# Nanobody edits at the interface with a GFA family protein

The target was a GFA family protein from a Sphingomonadales bacterium.

Target sequence: MTVTKGRCQCRAIEYEFEGKPKWVMHCHCEDCRRAVSSAVATYIGVDIGQFRYLKGEPSIYESSPGVKRYFCATCGSPMAYAGARWPREVHLFHGTLEQPSRWPPTGHAYIAERVGWFDVHDDLPRFEKTARQRCAADEKGTARLSGC

Starting nanobody, numbered sequentially along the chain: QVQLVESGGGLVQAGGSLRLSCAASGRTLSITAMGWFRQAPGKEREFVAAIIVATRDTYYADSVKGRFTISRDNAKNTVYLQMNSLKPEDTAVYYCAAAEGSIDDVADPEEYNYWGQGTQVTVSS

Predicted starting complex, target first:
Amino acid sequence: MTVTKGRCQCRAIEYEFEGKPKWVMHCHCEDCRRAVSSAVATYIGVDIGQFRYLKGEPSIYESSPGVKRYFCATCGSPMAYAGARWPREVHLFHGTLEQPSRWPPTGHAYIAERVGWFDVHDDLPRFEKTARQRCAADEKGTARLSGC
Amino acid sequence: QVQLVESGGGLVQAGGSLRLSCAASGRTLSITAMGWFRQAPGKEREFVAAIIVATRDTYYADSVKGRFTISRDNAKNTVYLQMNSLKPEDTAVYYCAAAEGSIDDVADPEEYNYWGQGTQVTVSS
Repeated sequence: MTVTKGRCQCRAIEYEFEGKPKWVMHCHCEDCRRAVSSAVATYIGVDIGQFRYLKGEPSIYESSPGVKRYFCATCGSPMAYAGARWPREVHLFHGTLEQPSRWPPTGHAYIAERVGWFDVHDDLPRFEKTARQRCAADEKGTARLSGC
Repeated sequence: QVQLVESGGGLVQAGGSLRLSCAASGRTLSITAMGWFRQAPGKEREFVAAIIVATRDTYYADSVKGRFTISRDNAKNTVYLQMNSLKPEDTAVYYCAAAEGSIDDVADPEEYNYWGQGTQVTVSS
């Protein structure tokens, strides 16, 4: 069983996930760029059952209903994202990995929002929005996670 | 391998408040979700609330939404249930539960691997 580890800059928060991530993507959307203060945010999506905090726990900024953004309150490192549209997933920022070469991205999301001077030279697929299926926007109050 | 101990139950008048605690010990790093269920005499065990450890997303039964709040202190491996505006219908034994691994339906007691012994909550009219 492969174990992947990550952390914030100050090591107040350490995490791991077991097995293969569900996906790895560059996201060019404005909200994601603001979340990491960079031209692109690269994410690793894992199932909540794969993931655990080994040390500490991030603070949460709820940027809109159903959207949580996780960060280290000690050093400021952005750690993760979770959205109600993906209730079984936590989306880790790739830059928090101890071994970043392990899980390269496989595509680009929200390509129309890309900063014009930032162009990654690769042959990976480019998508207008997310490449991932998401829950219907009108599912409410359900305890069932499997429909997503 | 995971032990759950509830506390905070008791007798309270209708309209009052109580806070339940559930301390987890043992191999707690494997816990994916924690929740509260309740069982009144002569009734089936009923989902009350759950929290996902990784995201702190919360889920509530319709009968308690707006009145009850689940929260978790990760450093203490403790989950809490704040129960406000209590009604006689809330009278039950409240059980803390914890799930390992993948979870599809947080309201399904079959998803949970570990259970506490329960704490009695009695709401007088």

Nothing was tested at the bench, and all structures and effects on binding were predicted computationally.

## CDR2 and the target's G141–L145 loop

The first mutant carried T55->I + R56->A in the binder's CDR2. T55 had hydrogen-bonded through its backbone to target Y70, while R56 lay against target E57 and I60, formed a salt bridge with E57 and hydrogen-bonded to the backbone of P58. Predicted affinity decreased sharply. No reliable binding mode emerged, plausibly because alanine could replace none of the arginine's polar contacts, although T55->I may have contributed.

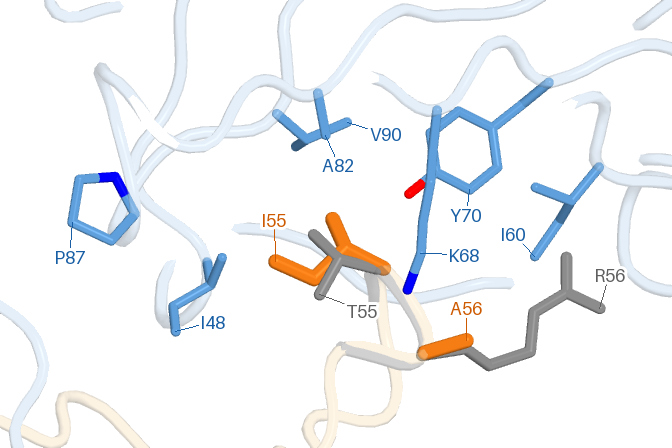
T55->I + R56->A near target I60, K68 and Y70, with old side chains in gray, new ones in orange and target residues in blue. These views use one predicted model apiece and draw its polar contacts as dashes; the text counts only contacts that most of the models share.

Y59->Q + D105->Y replaced a tyrosine resting on target L145 and a CDR3 aspartate paired with target R144. The modelled interaction was weakened. Q59 made no lasting contact, and Y105 traded the salt bridge for packing and a hydrogen bond with R144. Either change could have been responsible.

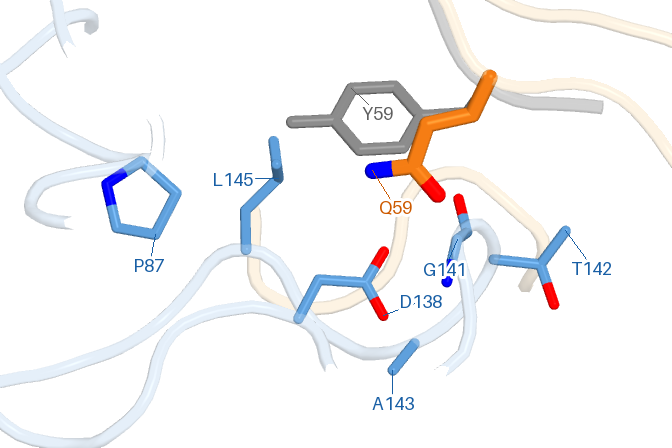
Y59->Q beside target T142, A143 and L145.

D57->N + V106->L altered a CDR2 salt bridge to target K68 and a CDR3 residue that met target A143 through packing and a backbone hydrogen bond. The predicted effect on binding was favorable, and this mutant became the parent. N57 hydrogen-bonded to K68, while L106 kept the valine's contacts and also reached target L145. Binder F47 now touched A143, and the backbone of binder R56 bonded to K68. The longer leucine may have filled the nonpolar patch better, but the edits were not separated.

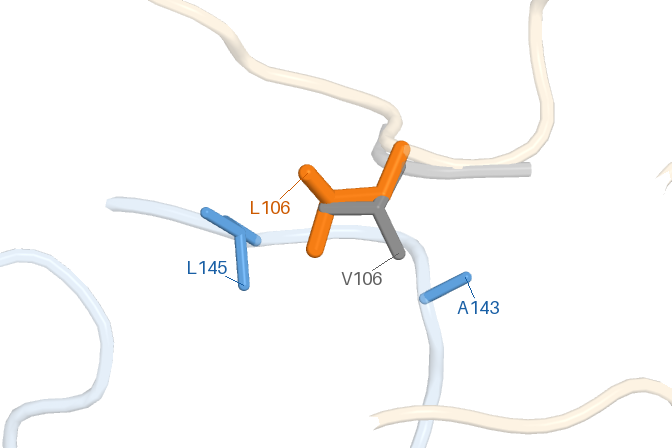
V106->L beside target A143 and L145.

## CDR1, CDR2 and the CDR3 contacts with R88

L29->R replaced a CDR1 leucine that lay on target L54 and made a backbone hydrogen bond to target R52. The edit was predicted to be affinity-neutral and was not retained. R29 kept the backbone bond and formed a salt bridge with target E16, which perhaps offset the lost packing.

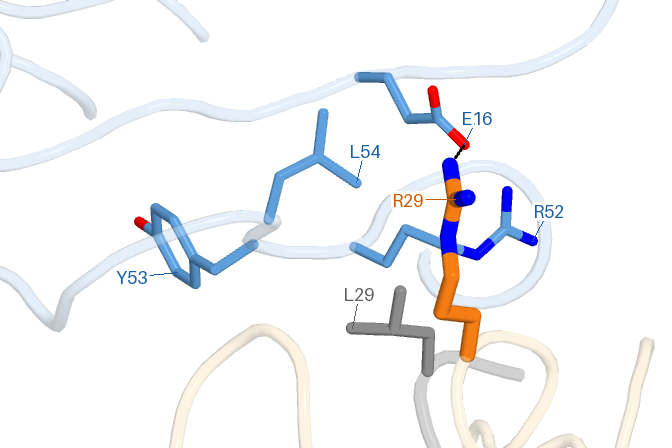
L29->R near target E16, R52 and L54.

S102->Y replaced a CDR3 serine hydrogen-bonded to target R88. The computed hold on the target remained about as it was, and the parent was kept. The ring lay against R88, apparently a fair exchange for the hydrogen bond. Binder D104 gained a salt bridge to target R144, while binder R56 lost its bond to target K68.

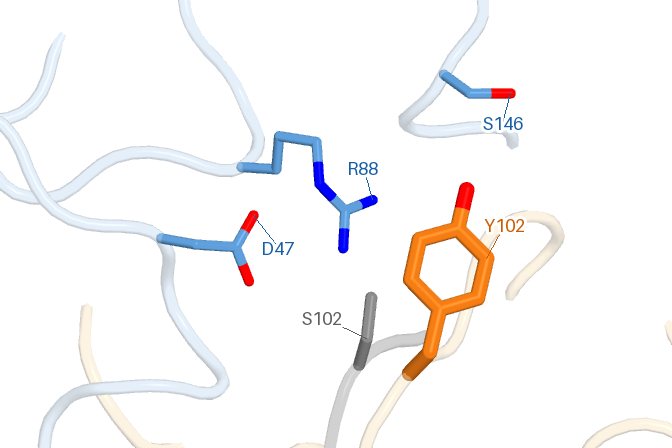
S102->Y near target D47 and R88.

D104->G + D105->F removed both CDR3 aspartates. D104 had paired with target R88 and bonded backbone to backbone with target L145, and D105 had packed and paired with target R144. Predicted affinity decreased. G104 kept only the backbone bond, F105 lay against target A143 and R144, and the bond from binder R56 to target K68 disappeared. The lost salt bridges or the flexibility of glycine could have outweighed the new packing.

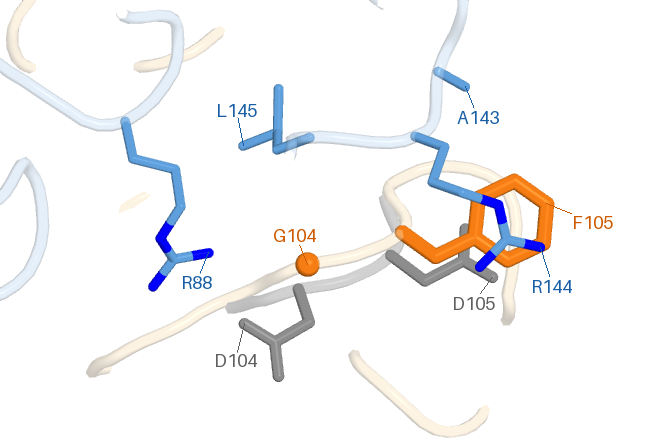
D104->G + D105->F near target R88, A143, R144 and L145.

A54->M enlarged a CDR2 residue seated against target I48 and F51. The interaction was predicted to weaken. Methionine reached target F51, Y53 and V90 but left I48, and binder T55 lost its packing against target A82. The larger side chain probably nudged the loop out of a close fit.

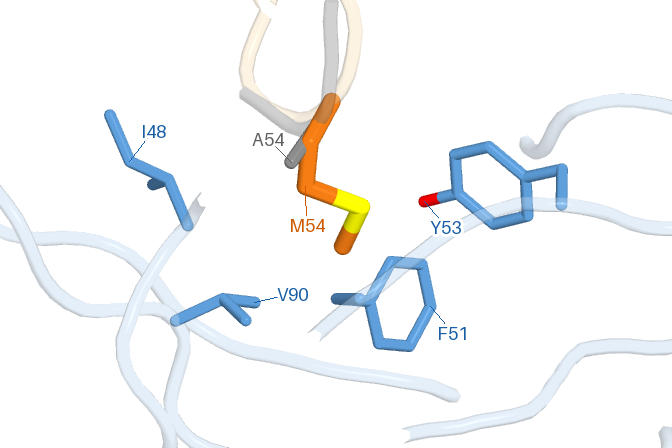
A54->M among target I48, F51, Y53 and V90.

L29->I + T55->D changed the leucine at target R52 and L54, together with the threonine at target Y70 and A82. The computed effect on binding was severely detrimental. The model could not place the binder reliably. Since position 29 had tolerated arginine, the likelier cause was a carboxylate in the largely nonpolar surroundings of position 55, though this edit was not isolated.

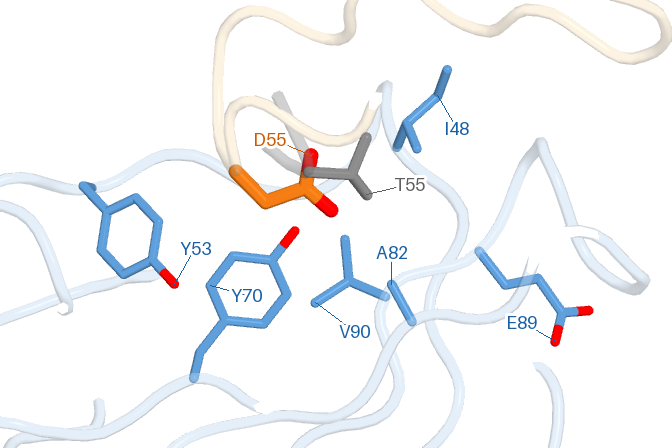
T55->D near target I48, Y70, A82 and V90.

## CDR3 and the contacts around I48 and L145

Y59->K + D104->L replaced the tyrosine that now covered target T142, A143 and L145, and the aspartate bonded to target R88 and L145. The pair was predicted to be strongly affinity-reducing. K59 had no persistent partner, and L104 only rested against R88, without the backbone bond to L145. Binder S102 switched from R88 to target D47, while binder I103 lost its bond to R88 and binder F47 left A143. The disturbance appeared to have spread beyond the edited residues.

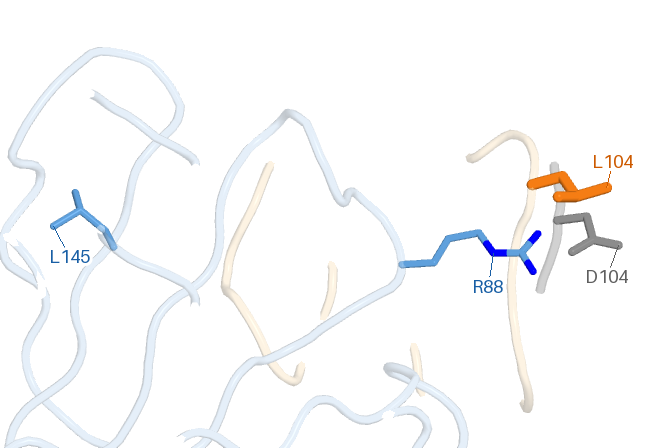
D104->L beside target R88 and L145.

I103->F + L106->V enlarged a CDR3 residue whose backbone bonded to target R88 and shortened the leucine on target A143 and L145. The predicted hold became much looser. F103 kept the backbone bond and reached target I48, but binder T32 lost contact with I48, binder D105 stopped packing against target R144, and V106 disengaged. Valine had contacted A143 in the starting design, so the bulky ring may have helped to displace the loop.

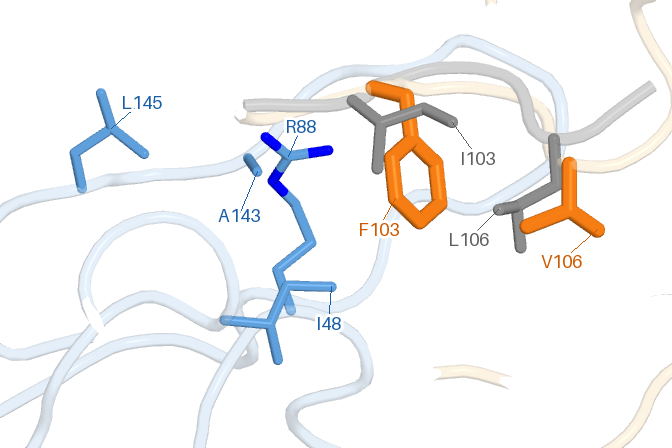
I103->F + L106->V near target I48, R88, A143 and L145.

D105->Y was next made alone, replacing the aspartate that packed and paired with target R144. Predicted affinity decreased. Tyrosine again lay against R144 and hydrogen-bonded to it, suggesting that a neutral ring suited this arginine less well than a small acidic group. The same edit could therefore have explained the earlier result with Y59->Q.

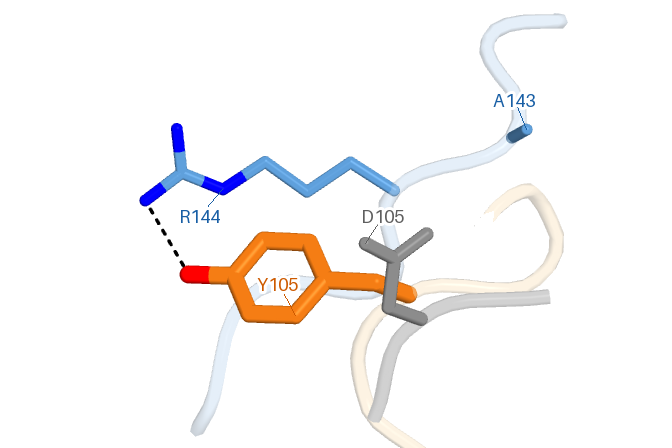
D105->Y beside target A143 and R144.

T32->F + Y59->N changed a CDR1 threonine touching target I48 and the tyrosine over target T142, A143 and L145. The modelled interaction was greatly weakened. No dependable complex was obtained, so the contacts offered no explanation. Phenylalanine may have been too large for the space beside I48, and asparagine offered less surface than tyrosine.

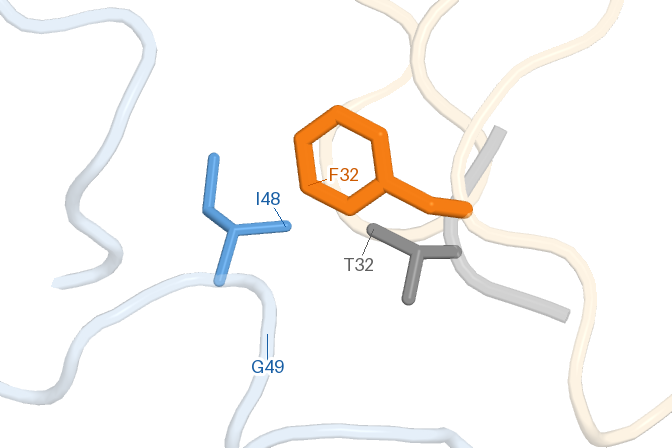
T32->F beside target I48 and G49.

I103->W + D105->N replaced the isoleucine whose backbone bonded to target R88 and neutralized the aspartate facing target R144. The predicted effect was strongly detrimental. The binder's placement became uncertain. As with phenylalanine, a large ring at 103 may have crowded the interface, but its effect could not be separated from the loss of charge.

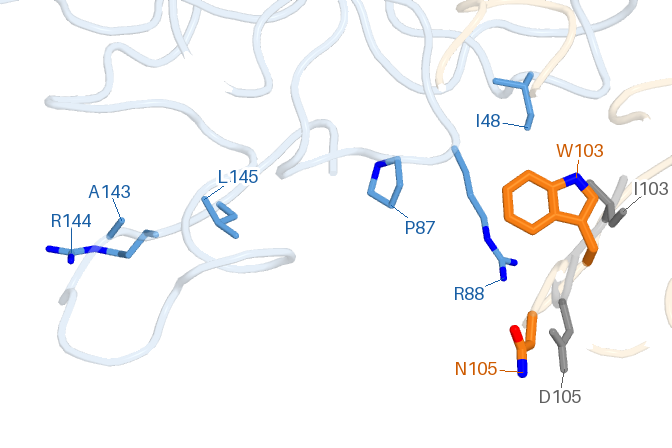
I103->W + D105->N near target I48, R88 and R144.

I52->F + G101->D altered a CDR2 isoleucine lying on target I48 and a CDR3 glycine that grazed target G49. The pair was computed to be strongly affinity-reducing. No trustworthy binding mode remained. Both edits added bulk near the target's I48–G49 helix, and replacing glycine may also have restricted the shape of CDR3.

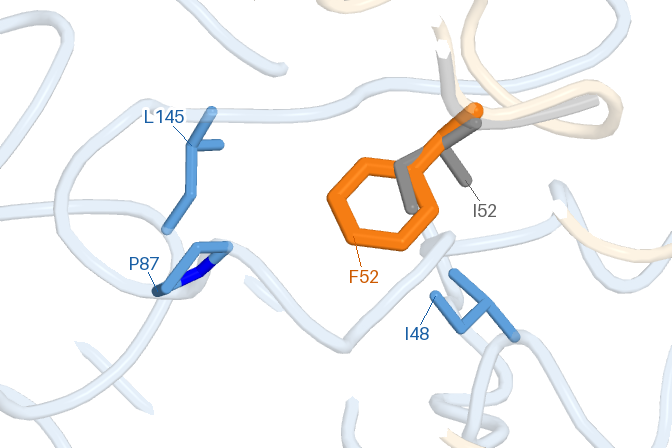
I52->F near target I48, P87 and L145.

Y59->N + D104->M again replaced the tyrosine on target T142, A143 and L145 and the aspartate bonded to target R88 and L145. The predicted hold was looser. N59 lay against T142 and A143 and hydrogen-bonded to the target backbone from G141 to A143, while M104 rested on R88 and kept the backbone bond to L145. Binder I52 reached L145, and binder S102 bonded to target D47. These gains evidently did not compensate for the replaced side chains. Because Y59->N still allowed a defined complex here, T32->F became the likelier cause of the earlier, larger loss.

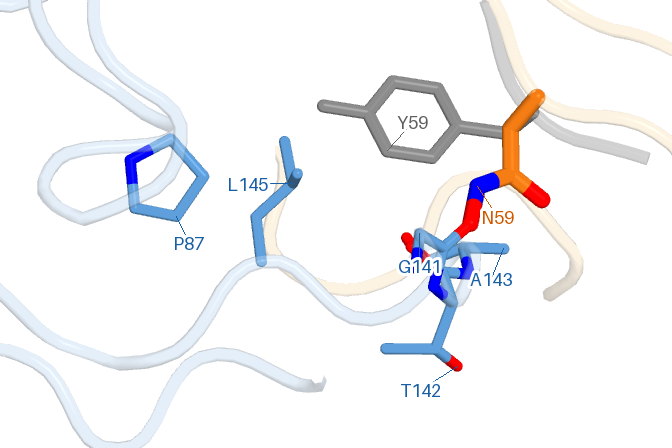
Y59->N beside target G141, T142, A143 and L145.

I103->P replaced the isoleucine whose only listed contact was the backbone hydrogen bond to target R88. Predicted affinity increased, and the mutant became the parent. P103 kept that bond, binder I52 reached target L145, and binder S102 moved from R88 to target D47, while binder D105 stopped packing against target R144. Similar shifts had occurred in mutants that fared worse, so they did not explain the gain. Proline may instead have stiffened CDR3 in a suitable shape without adding bulk.

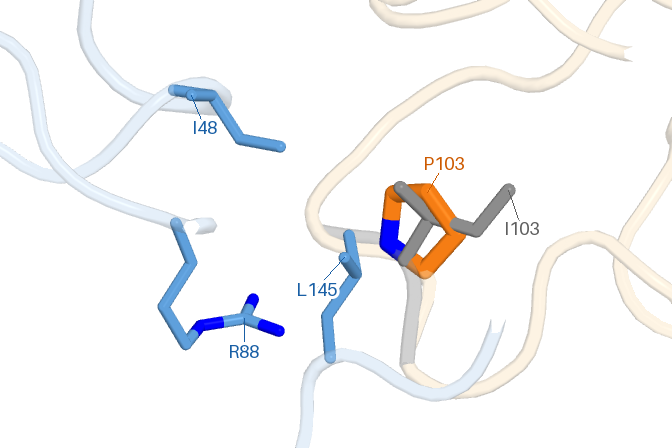
I103->P near target I48, R88 and L145.

## The edges of the site at R52, R88 and E57

L29->R + D104->R changed the leucine whose backbone bonded to target R52 and the aspartate that paired with target R88, bonded to L145 and touched S146. The modelled interaction was strengthened, and this mutant became the parent. R29 kept its backbone bond and lay along R52. R104 kept the bond to L145 and packed against R88 despite their like charges. Binder S102 regained its bond to R88, while binder P103 lost its own.

Arginines can stack through their flat guanidinium groups, which may have offset the repulsion. L29->R had been neutral in an earlier parent, hinting at a role for D104->R, but that edit was never made alone. The salt bridge at 104 was evidently dispensable in this combination.

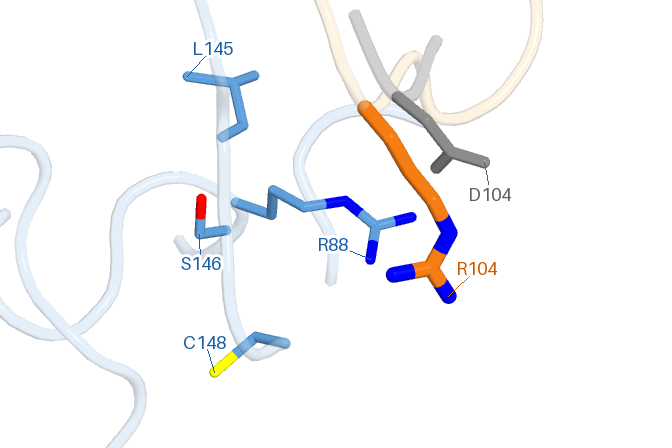
D104->R near target R88, L145 and S146.

V53->K replaced a CDR2 valine that had no sustained contact with the target. The predicted effect on binding was neutral, and the edit was not kept. K53 only brushed target E57, binder R72 formed a salt bridge with E57, and binder R29 sat close to the like charge of target R52. Position 53 was probably too peripheral for lysine to matter much.

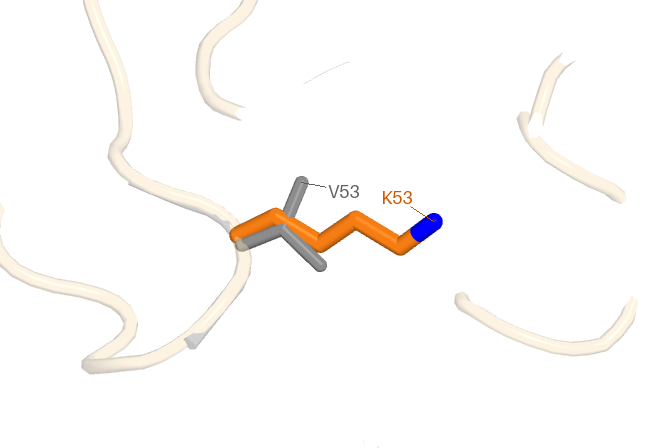
V53->K, with no target residue close enough to be drawn.

## The resulting interface

The best design carried L29->R + D57->N + I103->P + D104->R + V106->L. It was predicted to bind far better than the starting nanobody, and its interface was modelled with confidence.

Its sequence: QVQLVESGGGLVQAGGSLRLSCAASGRTRSITAMGWFRQAPGKEREFVAAIIVATRNTYYADSVKGRFTISRDNAKNTVYLQMNSLKPEDTAVYYCAAAEGSPRDLADPEEYNYWGQGTQVTVSS

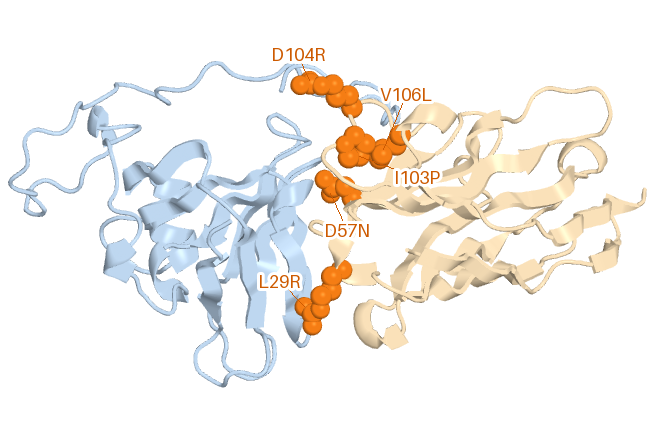
The whole complex, with the target in pale blue, the binder in pale orange and side chains that differ from the start as orange spheres.

The predictions favored a close fit around target I48, made by binder T32, I52 and A54. Enlarging A54 was unfavorable on its own, and aromatic rings at 32 or 52 appeared only in pairs that fared far worse. The neighboring CDR2 residues were best kept as T55 at target Y70 and A82, R56 across target E57, P58 and I60, and a neutral hydrogen-bonding N57 at target K68, although each was varied only alongside another edit.

At the target's T142–L145 stretch, the predictions favored nonpolar cover from binder F47, Y59 and L106, with backbone hydrogen bonds from positions 104 and 106. Every mutant with a polar or charged replacement for Y59 fared worse. Aspartate was preferred to tyrosine at 105, even though it only packed against target R144 in the best design.

Near target R88, the favored arrangement was a hydrogen-bonding S102, a compact, rigid P103 and R104, the last accompanied by R29 against target R52. Tyrosine was tolerated at binder position 102 and lysine at 53. The changes to avoid, according to the predictions, were added bulk near target I48, large rings at binder positions 103 and 105, and disruption of the T55–R56 pair.